# Tuning a nanobody against an ATPase F subunit

The target is the F subunit of a bacterial vacuolar H+-transporting two-sector ATPase.

Target sequence: MDFYVIGDEHMVLGFGLVGIPGTIVSSGDQMLDEIKSVIEKNVKIIMVNERIADSVRDKIETMILKMDFPLVIEIPDRNGPLPDRKSLRELLKSSIGFSL

Starting nanobody (numbered sequentially, not by an antibody scheme): QVQLQESGGGLVMTGGSLRLSCAVSGRTISRLAIAWFRQAPGKEREFVSGMSWSGGTTYSADSVKDRFTISRDKTKNTVYLQMNSLKPEDTAVYYCAARFINFVGNYPPPSKYKYWGQGTQVTVSS

The predicted pose of the binder on its target:
Amino acid sequence: MDFYVIGDEHMVLGFGLVGIPGTIVSSGDQMLDEIKSVIEKNVKIIMVNERIADSVRDKIETMILKMDFPLVIEIPDRNGPLPDRKSLRELLKSSIGFSL
Amino acid sequence: QVQLQESGGGLVMTGGSLRLSCAVSGRTISRLAIAWFRQAPGKEREFVSGMSWSGGTTYSADSVKDRFTISRDKTKNTVYLQMNSLKPEDTAVYYCAARFINFVGNYPPPSKYKYWGQGTQVTVSS
């Protein structure tokens, strides 16, 4: 399992359409708990909703500081700069240099 | 702890070139989101150019995108900023900055970066 999504319903369902598993959360504390669970699944990349992660970003960083994996990536939902979203795969490739 | 050290600044004539280096210790640059910022006297720190974790995707401010190129050398754990066709308005202290958690889309503002270098002065004269 290479990818996991933790975010709001829109984000989780959107990535679900391309076969990426995820968990819907509504708070930073829920996100932290889910990251702890997902780390045990040996995934390589956790994609988190930027808005929800904002309040707990330092705690996420502390959690993964000494780990080679997972890598954590913030994905904006509705309030940040918005690139053209026609393809989530192309966005990830262009932004962080990897393909789904 | 991650540490960043800039070098390569100096005095250069309009139209000249400089290459800035940002040497990183404490973590591989493949696991950091790294960007260059600059601050002219009396101005706020502004984004110049940034690079994805993989090094394959780069972003630059519109004012420099045809003149400045960000690159890296993984074996030296160093990020570079090649600055060509320099203008007096490029005069500033240039900083490299890093954060652990990457992002998708546009680069975040300076307040979202945790680790900063000491800066290197670039002065462009006529």

All structures and binding outcomes here are computer predictions, not laboratory measurements.

## 1. S52N

Problem: The starting nanobody is the first parent sequence, the design to beat. What does S52N in its CDR2 do?

Solution: Predicted binding is essentially unchanged. Asparagine offers a larger polar group than serine, but neither has a reliable placement against the target. The mutation is not kept.

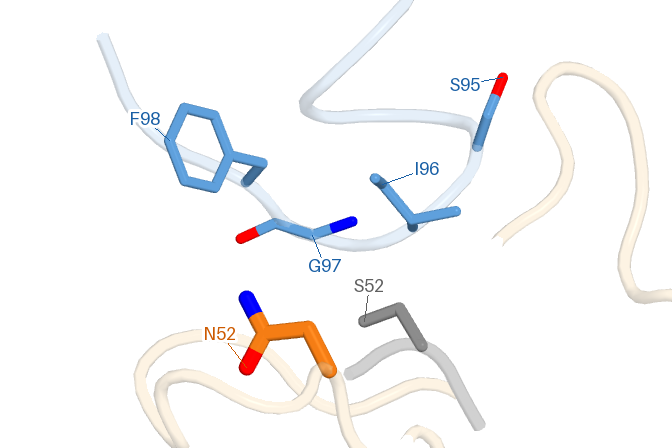
S52N is shown with the old side chain in gray, the new one in orange, and target S95, I96, G97 and F98 in blue. Here and below, any dashes link polar atoms that lie close in one sampled model; the description keeps to bonds found in a majority of the models.

## 2. S52T

Problem: How does S52T, which keeps the hydroxyl and adds a methyl group, compare with the parent sequence?

Solution: Predicted affinity is lower, so S52 stays. Threonine branches close to the backbone, but with neither design docked convincingly, contacts cannot explain the loss.

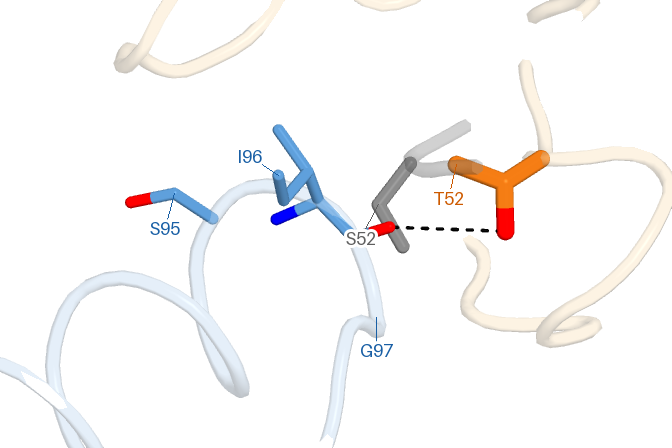
S52T appears with target S95, I96 and G97.

## 3. S52G+G105N

Problem: What happens when S52G+G105N adds a glycine to CDR2 and removes one from CDR3?

Solution: This mutant has reduced predicted binding and is set aside. Glycine allows unusual backbone angles, so either loop might change shape. The binding mode remains uncertain, and the two effects cannot be separated.

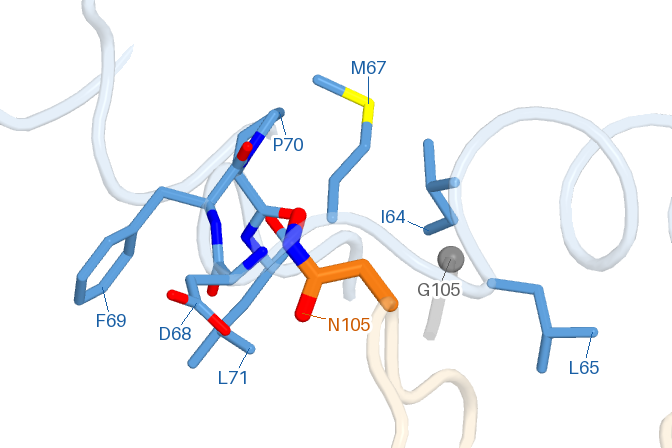
G105N is shown with target I64, L65 and M67 through L71, the old binder laid onto the new pose.

## 4. F103Y+G105N

Problem: F103Y+G105N adds a hydroxyl and an amide to CDR3. What follows?

Solution: Predicted affinity is lower, and the parent sequence stands. Both groups can form hydrogen bonds, but the modelled complex is too uncertain to identify partners or to blame either mutation.

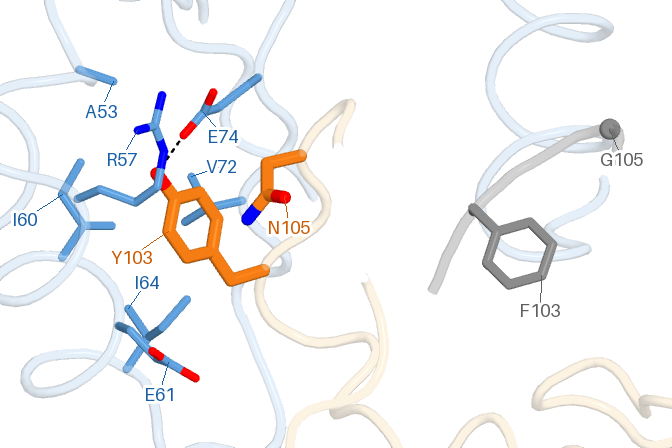
F103Y+G105N is drawn with target R57, I60, E61, I64, V72 and E74, the old binder overlaid on the new pose.

## 5. S54N

Problem: What is the effect of S54N, which trades a hydroxyl for an amide in CDR2?

Solution: It leaves predicted binding about the same. Whereas S54 has no dependable placement, the binder's N54 rests against target I96 and G97. That contact brings no clear advantage, and serine is retained.

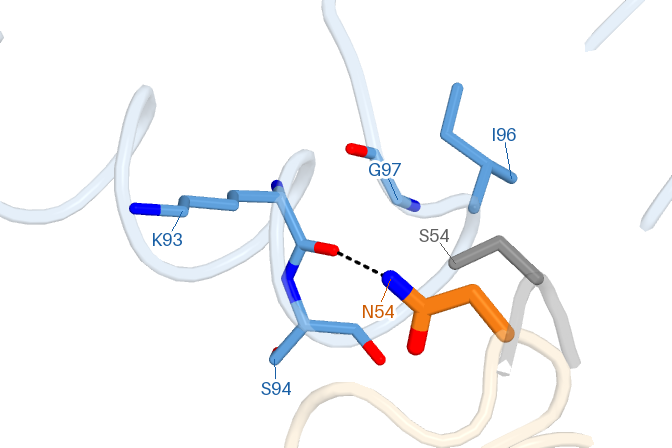
S54N is shown with target K93, S94, I96 and G97.

## 6. T57L+N106V

Problem: T57L+N106V makes one position in CDR2 and one in CDR3 hydrophobic. How does this mutant fare?

Solution: Predicted binding is reduced, and both mutations are dropped. The nanobody has no well-defined orientation before or after, so the cause is unclear. Added hydrophobic surface is evidently not sufficient in itself.

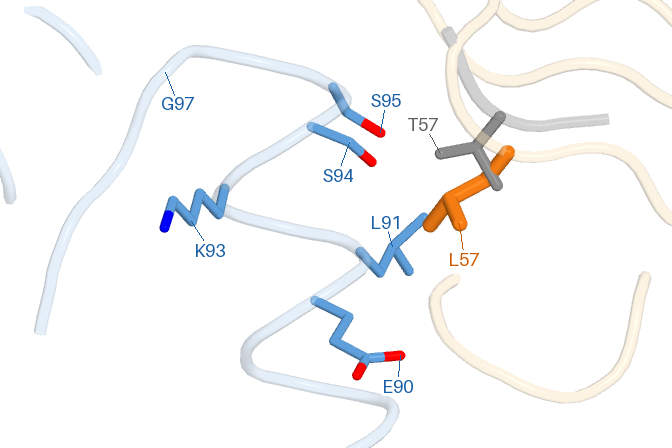
T57L appears with target E90, L91, K93, S94, S95 and G97.

## 7. N102L

Problem: What does N102L do, replacing a CDR3 amide with a hydrocarbon side chain of similar size?

Solution: Predicted affinity is far higher, and this mutant becomes the parent sequence. An uncertain complex gives way to a defined one. The binder's L102 nestles against target L71, I73 and I96, while its backbone hydrogen-bonds to the backbone of target V72 and E74.

CDR3 thus pairs with a target strand, as in a β-sheet. Leucine probably secures this pairing by covering the adjacent hydrophobic patch, where an asparagine would give up water without gaining polar partners.

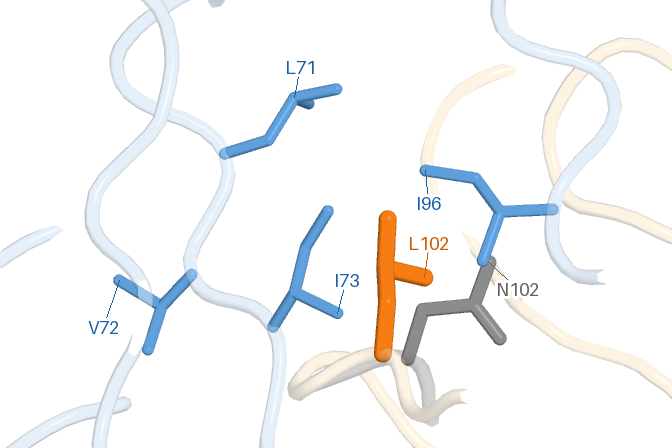
N102L is shown with target L71, V72, I73 and I96.

## 8. L102R

Problem: What happens when L102R puts a long, positively charged side chain at the same position?

Solution: Predicted binding is greatly reduced. Leucine's contacts with target L71, I73 and I96 and the strand pairing give way to an uncertain placement. Burying a charge among those hydrocarbon side chains is probably too costly. L102 stays.

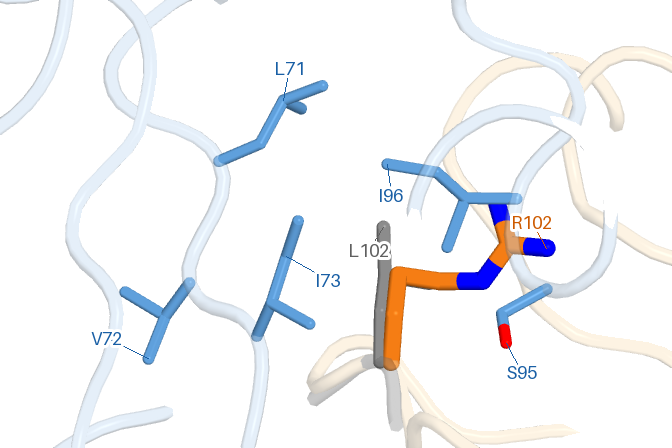
L102R is drawn with target L71, V72, I73, S95 and I96.

## 9. G105L+Y115A

Problem: G105L+Y115A enlarges one CDR3 residue and trims another. What is the net effect?

Solution: The mutant has much lower predicted affinity and is discarded. In the parent sequence, G105 only grazes target S95, while Y115 lies against target E61 and hydrogen-bonds to it. The mutant no longer docks reliably. Alanine cannot supply that side-chain bond, and leucine may distort the loop, but either or both could be responsible.

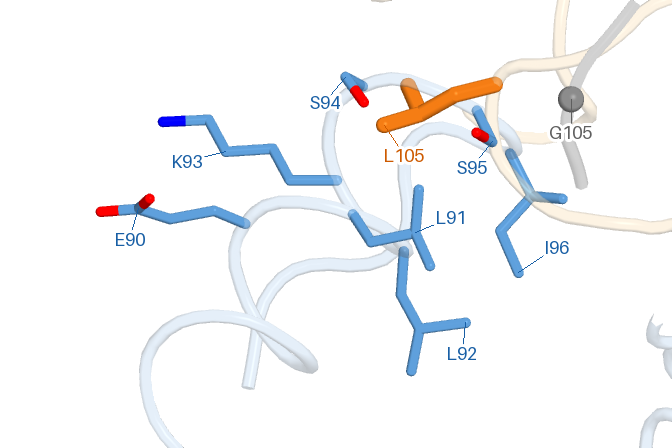
G105L is shown with target E90 through I96, the mutant laid onto the earlier design's pose.

## 10. R31K+F100V

Problem: How does R31K+F100V, spanning CDR1 and CDR3, compare with the parent sequence?

Solution: Predicted binding is roughly unchanged, so the pair is not adopted. The binder's R31 hydrogen-bonds to the backbone of target M67 and P70 and touches target L71. K31 keeps the L71 contact but bonds to the backbone of target D68, also packing against that residue. The binder's V100 reaches the same target helix residues as phenylalanine: E61, I64 and L65.

Elsewhere, binder W53 gains contact with target I96, and binder K114 loses its salt bridge to target D58. These shifts may balance out.

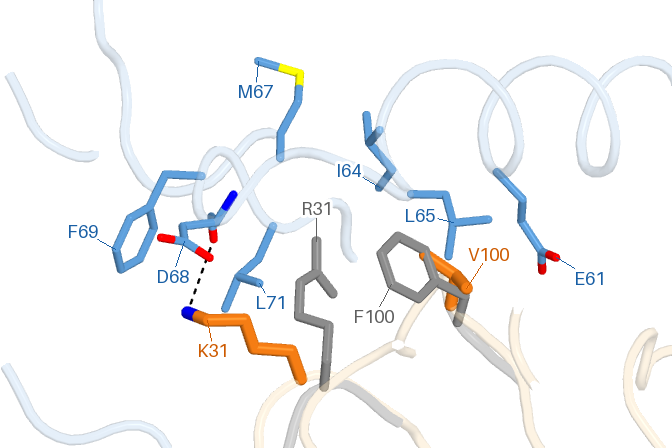
R31K+F100V appears with target E61, I64, L65, M67, D68, F69 and L71.

## 11. L102Y

Problem: What does an aromatic ring do at the strand-pairing position, in L102Y?

Solution: Predicted affinity is far lower, and leucine is retained. Where leucine fits against target L71, I73 and I96, tyrosine yields no trustworthy arrangement. Its rigid ring and polar tip may be too much to accommodate while the two backbones stay paired.

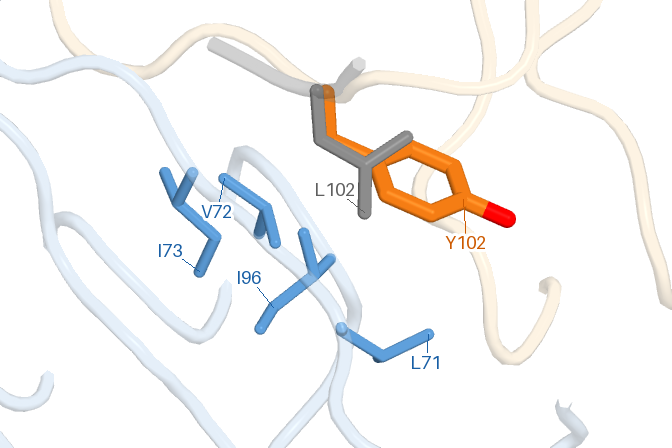
L102Y is shown with target L71, V72, I73 and I96.

## 12. R31Y

Problem: R31Y exchanges a CDR1 charge for an aromatic ring. What is the outcome?

Solution: Predicted binding is sharply reduced, so R31 stays. Tyrosine leans on target D68 but loses arginine's hydrogen bonds to the backbone of target M67 and P70, along with its contact with target L71. This target loop appears to prefer a flexible, positively charged donor.

Binder Y115 also stops packing against target E61, and a new salt bridge from binder K112 to target E50 does not make up the difference.

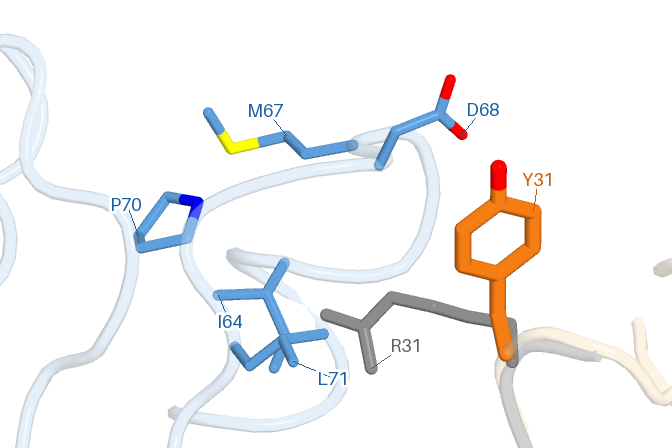
R31Y is drawn with target I64, M67, D68, P70 and L71.

## 13. F100V+L102A

Problem: What comes of shrinking two hydrophobic CDR3 residues with F100V+L102A?

Solution: Predicted affinity is lower, and the parent sequence stands. The binder's A102 preserves the backbone bonds to target V72 and E74 and still touches target I73, but falls short of target L71 and I96. Binder V100 meets target E61 and I64 without reaching L65, while binder R31 gains contact with target F69.

Alanine seems to permit strand pairing while covering less of the hydrophobic patch. That is a plausible cause, though L102A is not tested alone.

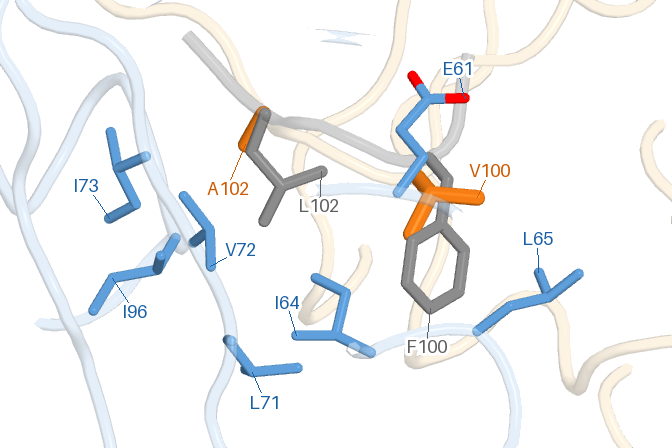
F100V+L102A is shown with target E61, I64, L65, L71, V72, I73 and I96.

## 14. R31M

Problem: R31M keeps a long, flexible side chain in CDR1 but makes it neutral. How does it fare?

Solution: The result is much lower predicted affinity, and the mutation is rejected. Methionine lies against target D68, F69 and L71, yet cannot replace arginine's hydrogen bonds to the target backbone. Since tyrosine also falters, while lysine is tolerated alongside F100V, a charged donor probably matters more here than packing.

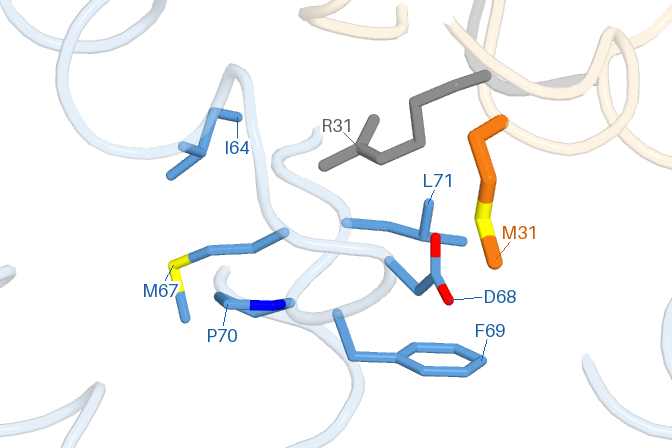
R31M appears with target I64, M67, D68, F69, P70 and L71.

## 15. R99Y

Problem: What does R99Y do near the beginning of CDR3?

Solution: Predicted binding is strongly reduced. The binder's R99 sits close to the like charge of target R57, but it also forms a salt bridge with target E74. With tyrosine, the complex loses its defined arrangement. The salt bridge seems to be worth more than any relief from repulsion, and R99 is kept.

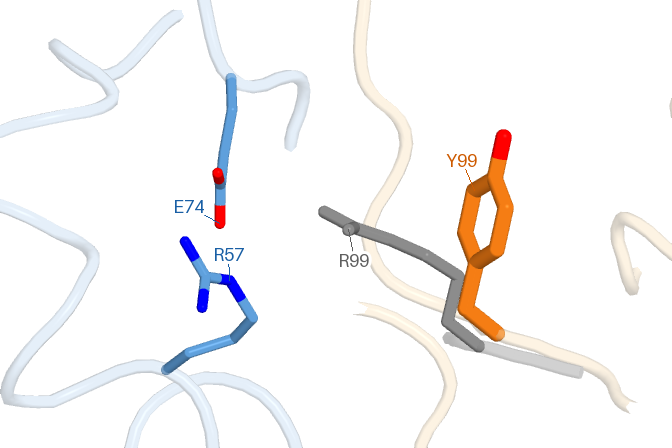
R99Y is shown with target R57 and E74.

## 16. K114R+Y115W

Problem: K114R+Y115W swaps one basic and one aromatic CDR3 residue for larger relatives. What happens?

Solution: Predicted affinity is far lower, so neither is carried forward. In the parent sequence, K114 forms salt bridges with target D58 and E61, and Y115 hydrogen-bonds to that same E61. The mutant cannot be placed with confidence. This acidic helix face may demand a particular geometry as well as complementary charge, although the pair does not reveal which mutation is at fault.

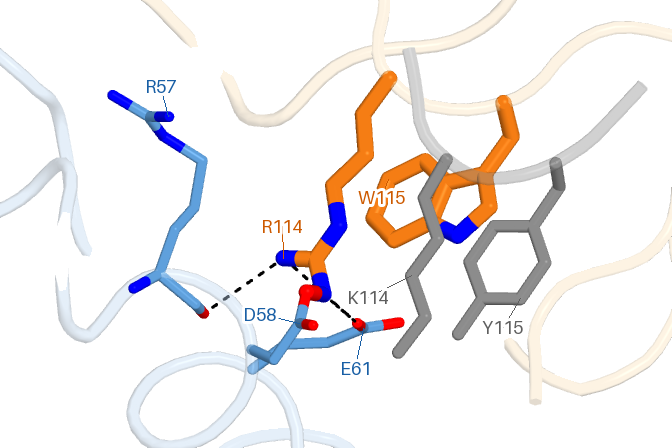
K114R+Y115W is drawn with target R57, D58 and E61.

## 17. F103Y

Problem: What is the effect of F103Y alone, adding a hydroxyl to a CDR3 ring?

Solution: It reduces predicted binding, and F103 remains. Phenylalanine only brushes target I73, E74, S95 and I96, whereas tyrosine settles against target E50 and P76. Binder K112 gains a salt bridge to target E50, and binder S52 loses contact with target I96. The hydroxyl may draw the ring toward more polar surroundings, but these contacts do not clearly explain the loss.

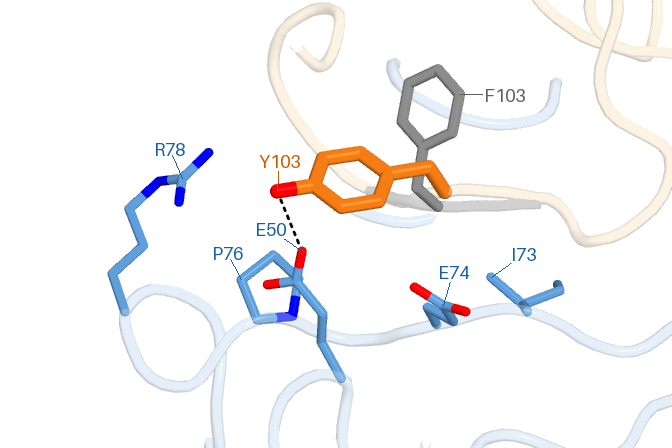
F103Y appears with target E50, I73, E74, P76 and R78.

## 18. F100V+P109E

Problem: F100V+P109E shrinks one CDR3 side chain and turns a proline into glutamate. How does this mutant compare?

Solution: Predicted binding is improved, and both mutations enter the parent sequence. The binder's V100 keeps phenylalanine's contacts with target E61, I64 and L65, while neither P109 nor E109 touches the target consistently.

The contacts change elsewhere. Binder W53 gains packing against target I96, binder Y107 hydrogen-bonds to target E50, and binder K114 packs against target E61. In exchange, binder S52 and V104 lose contact with target I96 and I75, respectively, and binder S54 loses its bond to the backbone of target G97. The loops may be settling differently, but neither mutation is tested alone, so the gain belongs to the pair.

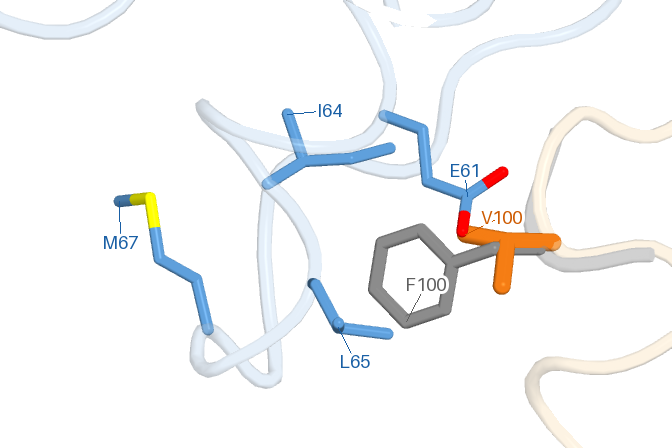
F100V is shown with target E61, I64, L65 and M67.

## The resulting design

The best design overall is F100V+N102L+P109E. Its predicted affinity is far higher than that of the starting nanobody, and its interface is modelled with confidence.

Final sequence: QVQLQESGGGLVMTGGSLRLSCAVSGRTISRLAIAWFRQAPGKEREFVSGMSWSGGTTYSADSVKDRFTISRDKTKNTVYLQMNSLKPEDTAVYYCAARVILFVGNYPEPSKYKYWGQGTQVTVSS

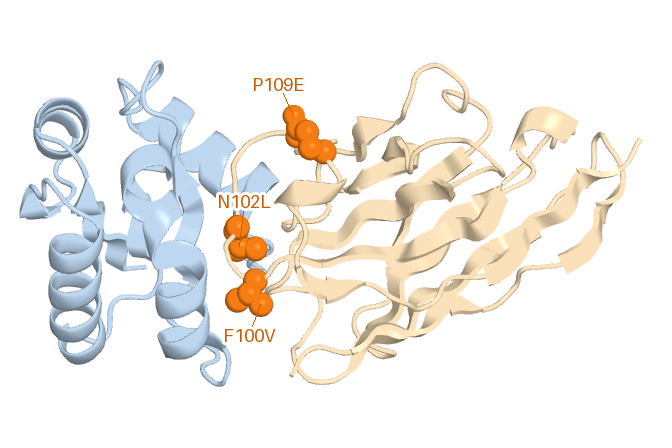
The whole final complex shows the target in pale blue and the binder in pale orange, with side chains that differ from the start as orange spheres.

## What does this target want from a binder?

Above all, the predictions favor a CDR3 that pairs its backbone with target V72 and E74 and presents a medium-sized aliphatic side chain at position 102. Leucine there covers target L71 and I73. Beside it, binder I101 spans the target's helix and strand, touching I60 and V72 among others. Binder position 100 meets target I64 and L65 as either phenylalanine or valine, with valine favored in combination with P109E.

Around this hydrophobic center, the predictions favor specific polar partners. Binder position 31 suits a positively charged donor for the target loop near D68, and binder R27 bonds to the backbone of target L65 and M67. Binder R99 pairs with target E74, binder K114 with target D58 and E61, and binder Y115 and Y107 hydrogen-bond to target E61 and E50, respectively. In CDR2, W53 and S54 supply aromatic packing and hydrogen bonds along target S94 through I96.

The predictions argue against asparagine, arginine or tyrosine at binder position 102, neutral replacements for binder R31 or R99, and a hydroxyl on binder F103. They also disfavor trimming binder L102 or altering binder K114 and Y115, though that evidence comes only from paired mutations.